Researcher: The target is a helix-turn-helix domain-containing protein from Eubacteriales, possibly one domain of it.

Target sequence: MQNKTEIMAQIVALLSQLIDNGAEPPKAMPPEHSAEPVEMLTIKECSEAVSGLSEHTVRQLVAQKKIPYIRTGQGKRGKILISKSALLDYMKGAA

Starting nanobody, numbered sequentially like the target: QVQLVESGGGLVQAGASLRLSCAASGSVSSDNYPQEGWYRQAPGKQRELVALISSDHGDINYADSVKGRFTISRDRAKNMVYLQMNSLKPEDTAVYYCNFIYYYSGQYYRSWGQGTQVTVSS

Predicted structure:
Amino acid sequence: MQNKTEIMAQIVALLSQLIDNGAEPPKAMPPEHSAEPVEMLTIKECSEAVSGLSEHTVRQLVAQKKIPYIRTGQGKRGKILISKSALLDYMKGAA
Amino acid sequence: QVQLVESGGGLVQAGASLRLSCAASGSVSSDNYPQEGWYRQAPGKQRELVALISSDHGDINYADSVKGRFTISRDRAKNMVYLQMNSLKPEDTAVYYCNFIYYYSGQYYRSWGQGTQVTVSS
Repeated sequence: MQNKTEIMAQIVALLSQLIDNGAEPPKAMPPEHSAEPVEMLTIKECSEAVSGLSEHTVRQLVAQKKIPYIRTGQGKRGKILISKSALLDYMKGAA
Repeated sequence: QVQLVESGGGLVQAGASLRLSCAASGSVSSDNYPQEGWYRQAPGKQRELVALISSDHGDINYADSVKGRFTISRDRAKNMVYLQMNSLKPEDTAVYYCNFIYYYSGQYYRSWGQGTQVTVSS
């Protein structure tokens, strides 16, 4: 015979999932962590941030698509920017 | 700012296909989304890049393990980013996270979705 308390706990858990999925309106206050700043580096800045890393090597990593990057919207040859975290993550994996 | 919601995950057999969707909403226009894409994290492993697309020039990065099987795309009118995953393998099992970099008020910011589970059985 299943314990009524155990059954009730299961029902409460299932109802909590339903409430979380859409019963409540969005919170009125903004998320306190709505903005996570990202330090974006130029190719030169990447070479300055890591000892022994040349601009040529950074350009090769970009050309080979080994690290994530963005291009700015200025012209078709816009500047390449790489987040500092993406650069450091790549260097950890390479070590 | 920018909120991301993933959908489309599930349990499938090896060789099957899934299409993940990421809906972006908030106060920042899609004109200011210079990088959009997907990461994944398997249990006990570090989060890894899957696919990214540059908004301004359409440059695309794929992880070597997914090249030729996965395709990233976007619909700027709907603020949606998609990941078409074909020929799925058990090693593709992970939580898949949508990730945008956006530009606002002179600075770059990052946003993550909550993740959607993809499980591929053999």

Modeller: All structures and outcomes here are computed, and none has been tested by experiment.

Researcher: What happens when the binder's CDR2 changes aspartate 59 to glutamine and asparagine 61 to isoleucine?

Modeller: Predicted binding is essentially unchanged, so the starting design remains the parent. Gln59 gives up the salt bridge to target Arg71 but hydrogen-bonds to target Tyr69, and Ile61 settles against target Pro68. The pose shifts, and the gains may simply offset the loss.

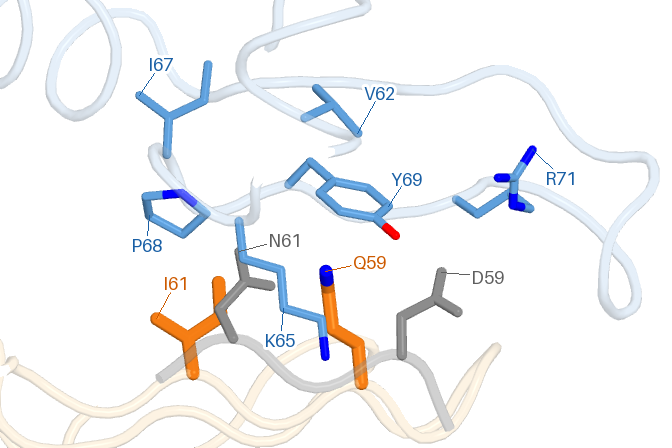
Aspartate 59 to glutamine and asparagine 61 to isoleucine near target Pro68, Tyr69 and Arg71, with old side chains gray, new ones orange and target residues blue. Here and below, any dashes link polar atoms that lie close in one sampled model; a bond that most other predictions lack is treated as absent in the text.

Researcher: And histidine 57 to tyrosine in CDR2, with arginine 110 to tyrosine in CDR3?

Modeller: That mutant ranks worse. Tyr110 keeps the backbone hydrogen bond to target Glu36 and adds bonds to target Ser83 and Ser85. Tyr57 finds no lasting contact, though the histidine only grazed the target. The contacts don't explain the drop.

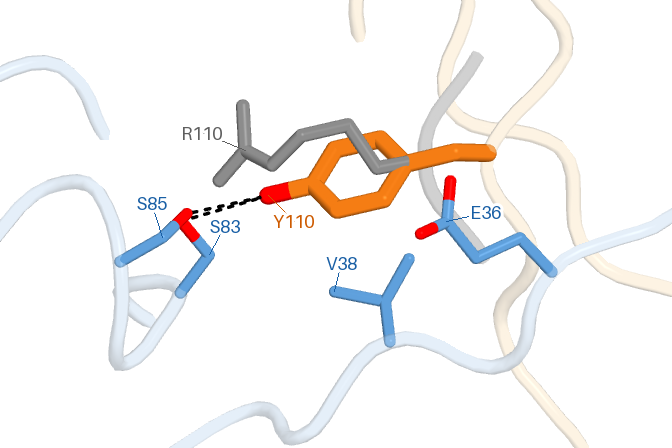
Arginine 110 to tyrosine, beside target Glu36, Val38, Ser83 and Ser85.

Researcher: What about asparagine 61 to leucine, with tyrosine 108 to glutamate in CDR3?

Modeller: The predicted effect is negative. Leu61 reaches target Lys65 and Ile67. Tyr108 lay against the target's Met40, Ile70 and Leu81, and of these glutamate retains only Met40. A charge may be poorly suited to that greasy patch.

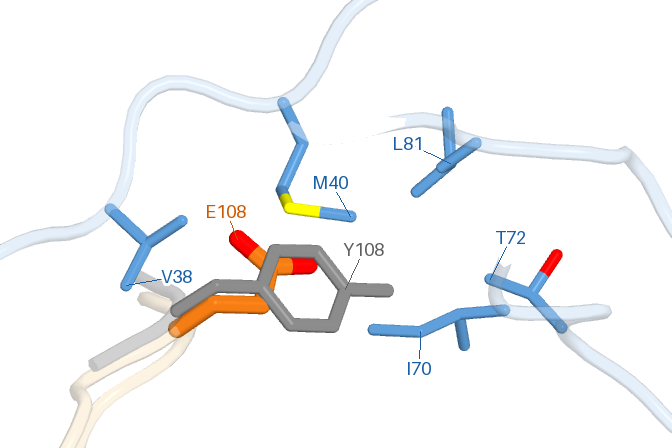
Tyrosine 108 to glutamate, with target Val38, Met40, Ile70 and Leu81.

Researcher: How about asparagine 61 to tyrosine and tyrosine 108 to methionine?

Modeller: Predicted affinity decreases. Tyr61 leans on target Lys65, while Met108 keeps the backbone bond to target Val38 but, like glutamate, loses target Ile70 and Leu81. Hydrophobicity alone may not be enough at 108, although position 61 could also be responsible.

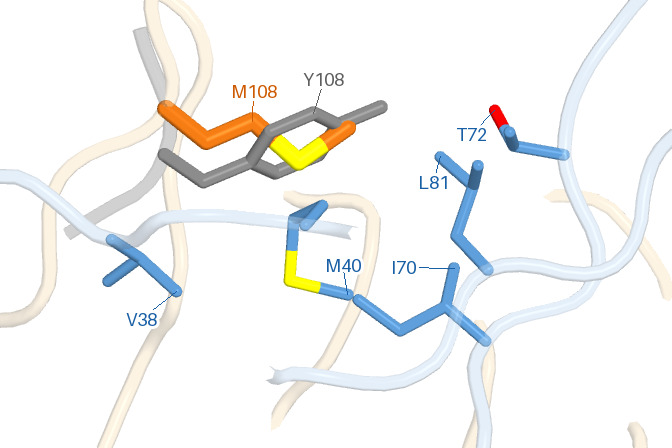
Tyrosine 108 to methionine, near target Val38, Met40, Ile70 and Leu81.

Researcher: Suppose we change glutamine 35 to arginine in CDR1 and isoleucine 60 to tyrosine in CDR2?

Modeller: Predicted binding is improved, and this becomes the parent. Arg35 still lies against target Ile70 but loses glutamine's bond to the target's Tyr69 backbone. Tyr60 makes a backbone hydrogen bond to target Lys65, which isoleucine hardly reached. In the shifted pose, binder Ser54 pairs backbone to backbone with target Arg71. Better seating of CDR2 along this strand may explain the gain, but neither change can be credited alone.

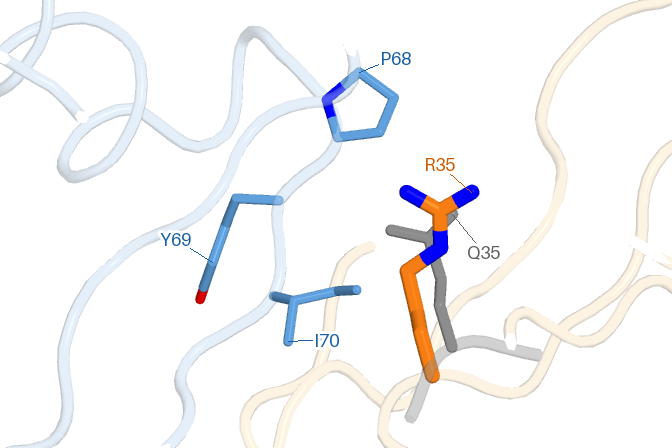
Glutamine 35 to arginine, beside target Pro68, Tyr69 and Ile70.

Researcher: From there, what about arginine 35 to phenylalanine and aspartate 59 to tyrosine?

Modeller: They are predicted to destabilize the complex greatly. Phe35 covers target Pro68 through Ile70, and Tyr59 meets target Lys65 and Pro68. But Asp59's salt bridge to target Arg71 and hydrogen bond to target Tyr69 disappear, as does binder Ser54's hold on the strand. The added ring contacts apparently cannot replace those polar anchors.

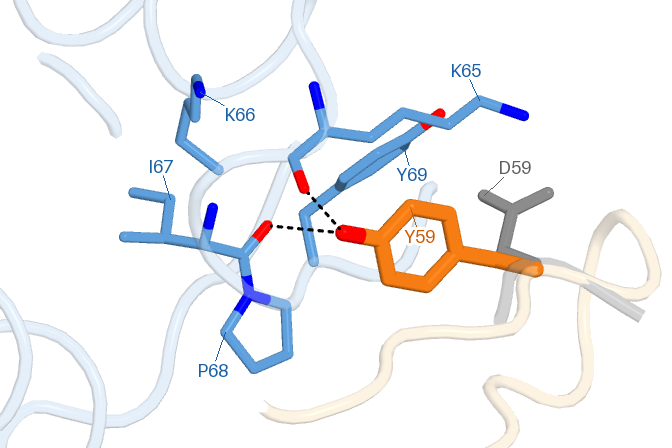
Aspartate 59 to tyrosine, near target Lys65, Pro68 and Tyr69, with the old binder overlaid on the new pose.

Researcher: And serine 54 to glycine with tyrosine 60 to asparagine, both in CDR2?

Modeller: This ranks far worse. Gly54 loses serine's bonds to the backbone of target Tyr69 and Arg71, and Asn60 only brushes target Lys65. Binder Asp59 also leaves Tyr69 and Arg71 for Lys65. Glycine's flexibility may loosen the loop, so even backbone bonds could depend on the side chain.

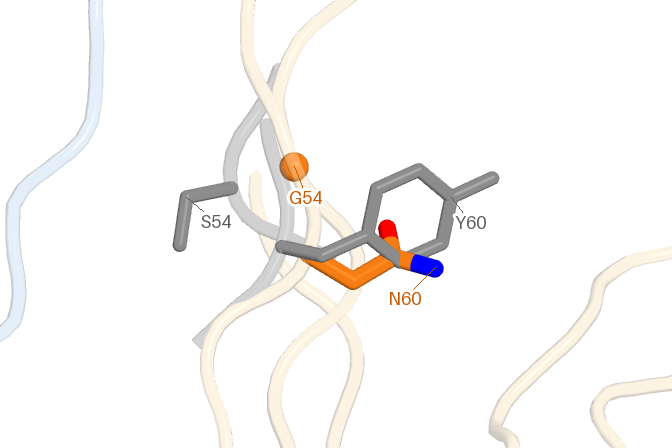
Serine 54 to glycine and tyrosine 60 to asparagine, with the old binder overlaid on the new pose and no target residue near enough to draw.

Researcher: What do tyrosine 60 to leucine and tyrosine 108 to methionine do?

Modeller: Predicted affinity decreases sharply, and the binder cannot be placed reliably. In the parent, these tyrosines make backbone bonds to target Lys65 and Val38, respectively. Their rings may help position both loops, but there are no trustworthy new contacts to check.

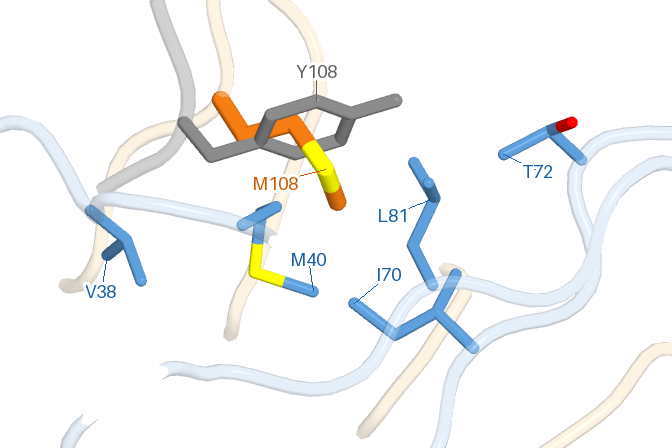
Tyrosine 108 to methionine, shown with target Val38, Met40 and Leu81.

Researcher: Within CDR3, what about tyrosine 102 to tryptophan and tyrosine 109 to methionine?

Modeller: Predicted binding is reduced. Trp102 now rests on target Ala35, and Met109 adds Ala35 to tyrosine's contacts with target Glu36 and Pro37. The contacts alone don't account for this, though a flat ring may suit proline better than a flexible chain does.

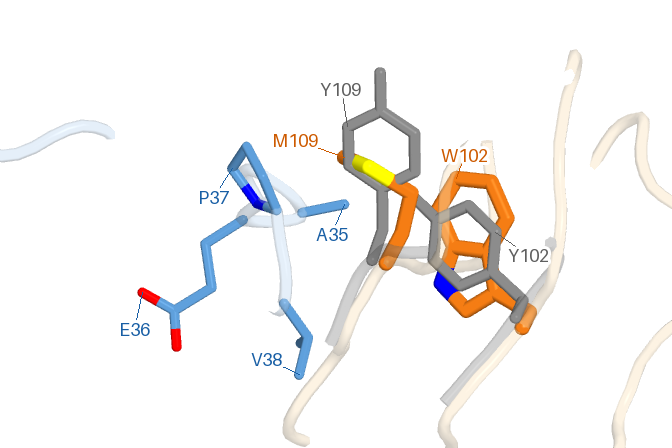
Tyrosine 102 to tryptophan and tyrosine 109 to methionine, along target Ala35 to Val38.

Researcher: And tyrosine 108 to histidine with serine 111 to phenylalanine, also in CDR3?

Modeller: The pair is predicted to stabilize the complex and becomes the parent. His108 keeps target Val38 and Met40 but lets go of Leu81, so that contact seems dispensable. Phe111 covers target Ala35, where serine merely skimmed target Ser34. The pose shifts, bringing binder Tyr33 onto target Thr72 and Gly73, and binder Arg35 to the backbone of target Arg71. The gain may come from either change or this wider resettling.

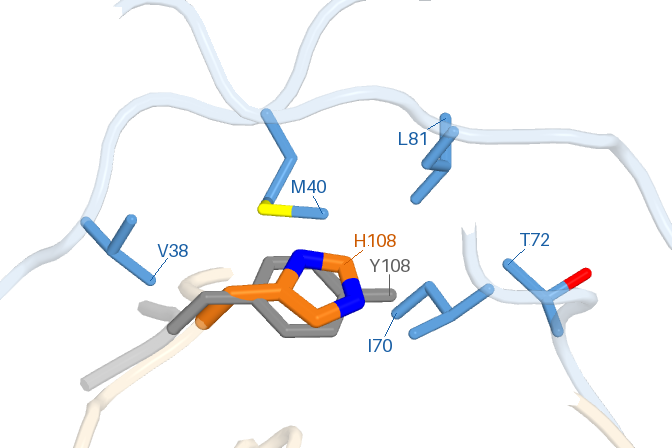
Tyrosine 108 to histidine, beside target Val38, Met40 and Leu81.

Researcher: How does that parent take histidine 57 to lysine and tyrosine 109 to asparagine?

Modeller: The predicted effect is strongly negative, with no dependable binding position. His57 had bonded to the backbone of target Gln74 and touched target Gly75 and Lys76, while Tyr109 covered target Ala35 to Pro37. Lysine might be repelled by Lys76, and asparagine offers little nonpolar surface.

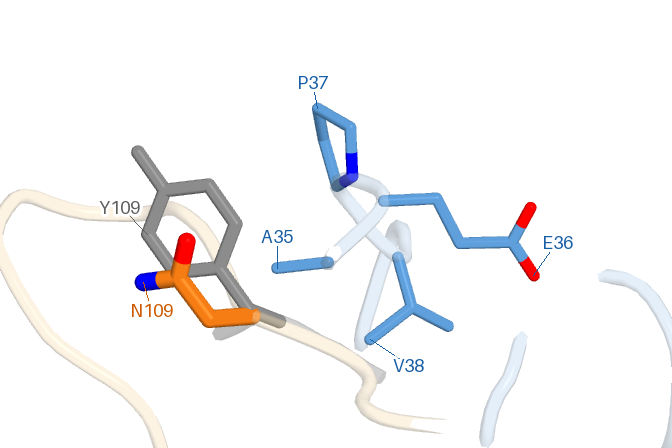
Tyrosine 109 to asparagine, near target Ala35 to Val38, overlaid on the parent's pose.

Researcher: What if we change histidine 57 to tyrosine and histidine 108 back to tyrosine?

Modeller: It ranks much worse. Tyr108 regains target Leu81, and Tyr57 hydrogen-bonds to target Arg71 instead of Gln74. The pose moves, and binder Tyr109 loses target Ala35. The larger rings may displace the loops, but the contacts hardly explain so large a fall.

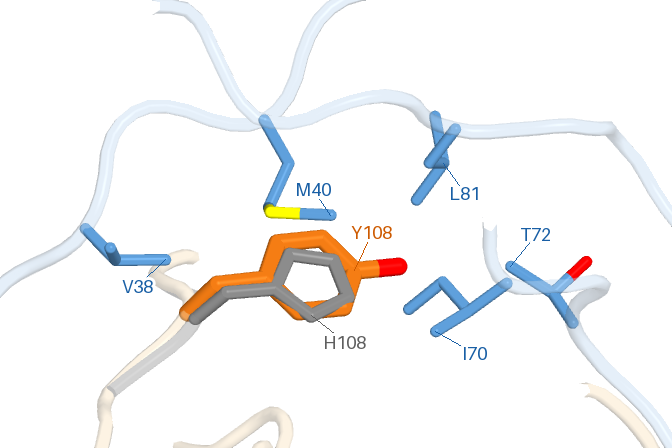
Histidine 108 to tyrosine, near target Val38, Met40 and Leu81, with the old binder overlaid on the new pose.

Researcher: And aspartate 56 to histidine in CDR2, with arginine 110 to phenylalanine?

Modeller: Predicted binding is greatly reduced, and the placement becomes uncertain. Asp56 only grazed target Gly73 and Gln74, whereas Arg110 bonded to the backbone of target Glu36 and lay against Val38. Arginine may suit this acidic stretch better than a ring, which would fit the tyrosine mutant too, but neither was tried alone.

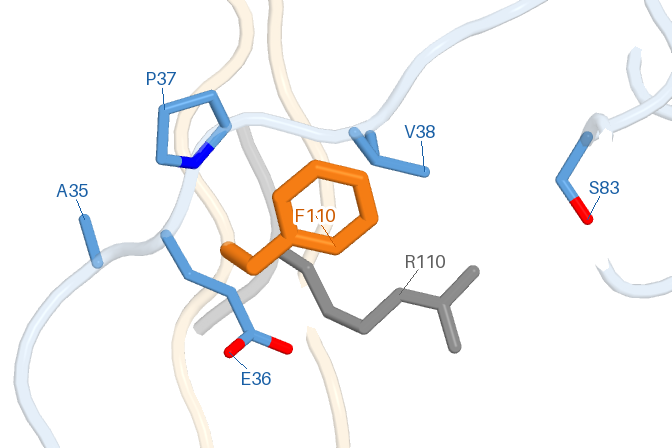
Arginine 110 to phenylalanine, near target Glu36, Val38 and Ser83, overlaid on the parent's pose.

Researcher: What about asparagine 61 to serine and tyrosine 109 to histidine?

Modeller: Predicted affinity decreases steeply, and no credible arrangement emerges. In the parent, Asn61 sits against target Pro68 and Tyr69, and Tyr109 against target Ala35 to Pro37. Both replacements are smaller and may cover those surfaces less well.

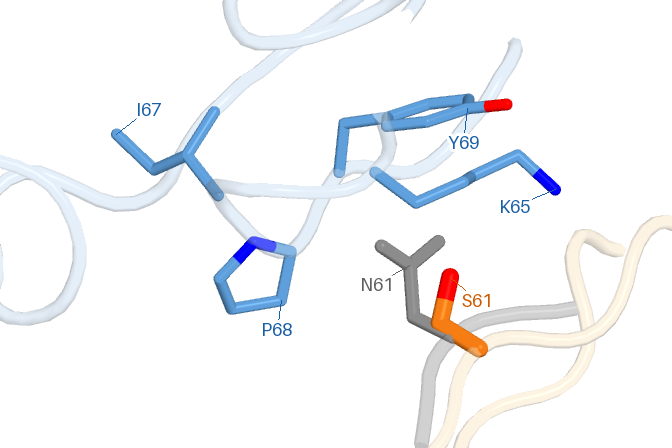
Asparagine 61 to serine, near target Lys65, Pro68 and Tyr69, overlaid on the parent's pose.

Researcher: And arginine 35 to threonine with tyrosine 60 to threonine?

Modeller: These are predicted to destabilize the complex severely. Thr60 keeps the backbone bond to target Lys65. Thr35 still touches target Ile70 but loses arginine's bonds to the backbone of target Arg71 and Gly73, probably for lack of reach. Binder Tyr33 also comes away from that loop.

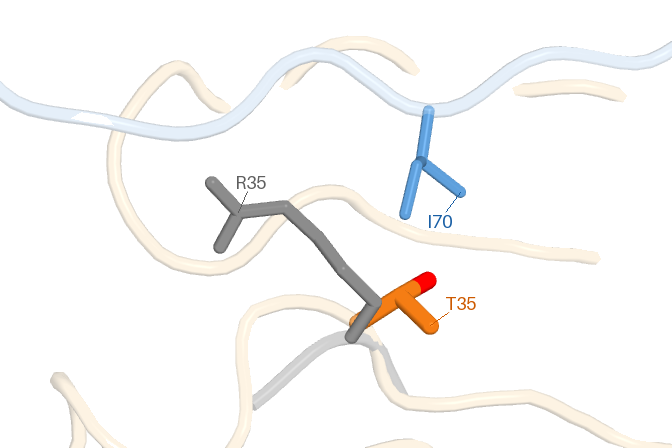
Arginine 35 to threonine, beside target Ile70, with the old binder overlaid on the new pose.

Researcher: How do serine 54 to arginine and histidine 57 to phenylalanine fare?

Modeller: The mutant ranks far worse and has no reliable fit. Ser54 sat close to target Tyr69 and Arg71, where a long, positive side chain could crowd the strand or be repelled. Phenylalanine also lacks the ring nitrogens with which His57 may bond to target Gln74.

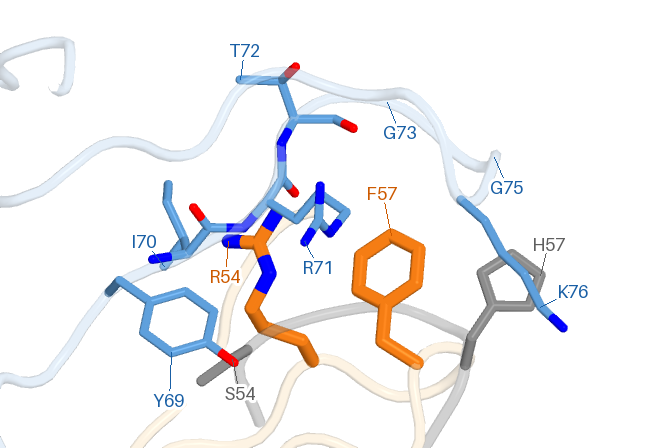
Serine 54 to arginine and histidine 57 to phenylalanine, near target Tyr69, Arg71 and Lys76, overlaid on the parent's pose.

Researcher: And in CDR1, serine 30 to glutamate with tyrosine 33 to arginine?

Modeller: The predicted effect is heavily negative, and the binder's position is unresolved. Ser30 scarcely reached target Gln74, but Tyr33 lay over target Thr72 and Gly73. Replacing that ring with a positive charge near target Arg71 is a plausible cause.

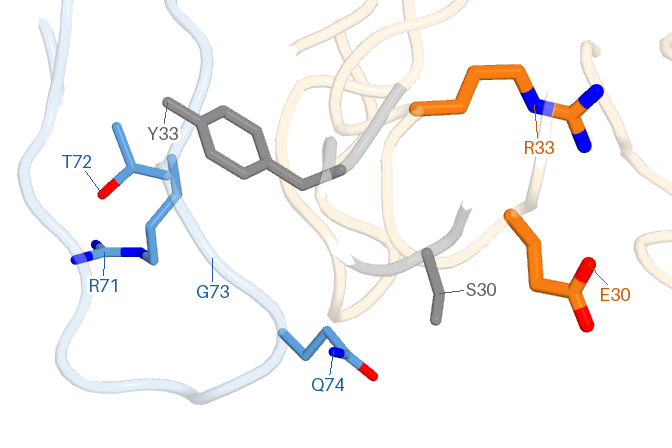
Serine 30 to glutamate and tyrosine 33 to arginine, near target Arg71 to Gln74, overlaid on the parent's pose.

Researcher: Which design is best overall?

Modeller: The one carrying Arg35, Tyr60, His108 and Phe111. It ranks far better than the start, though its predicted interface is only moderately confident.

Final sequence: QVQLVESGGGLVQAGASLRLSCAASGSVSSDNYPREGWYRQAPGKQRELVALISSDHGDYNYADSVKGRFTISRDRAKNMVYLQMNSLKPEDTAVYYCNFIYYYSGQHYRFWGQGTQVTVSS

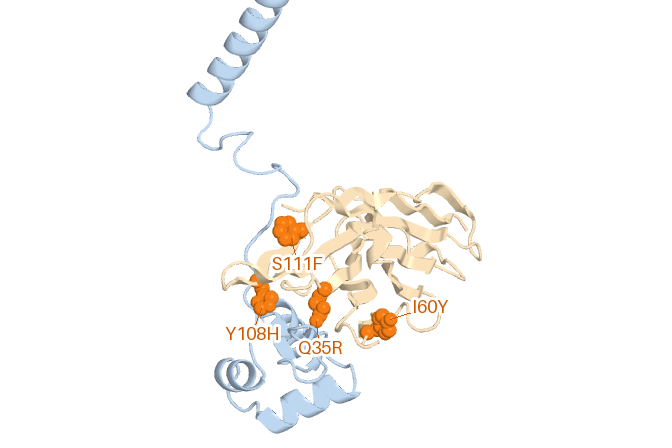
The whole final complex, with the target pale blue, the binder pale orange and side chains that differ from the start as orange spheres.

Researcher: What does this target want from a binder?

Modeller: The predictions favor holding two stretches, largely through backbone hydrogen bonds. Along target Lys65 to Lys76, they favor a small, polar serine at binder position 54, a long hydrogen-bond donor at 35, histidine at 57, an acid at 59 and tyrosines at 33 and 60. Along target Ala35 to Met40, they favor backbone pairing through binder His108 and Arg110, with aromatic rings at 109 and 111 covering the target's alanine and proline.

They disfavor glycine or bulk at 54, glutamate or methionine at 108, aromatics at 110, and replacing His57, Tyr60 or Tyr109. Extra contacts alone often bring no predicted gain. Since every mutant carries two changes, each single-position preference remains an inference.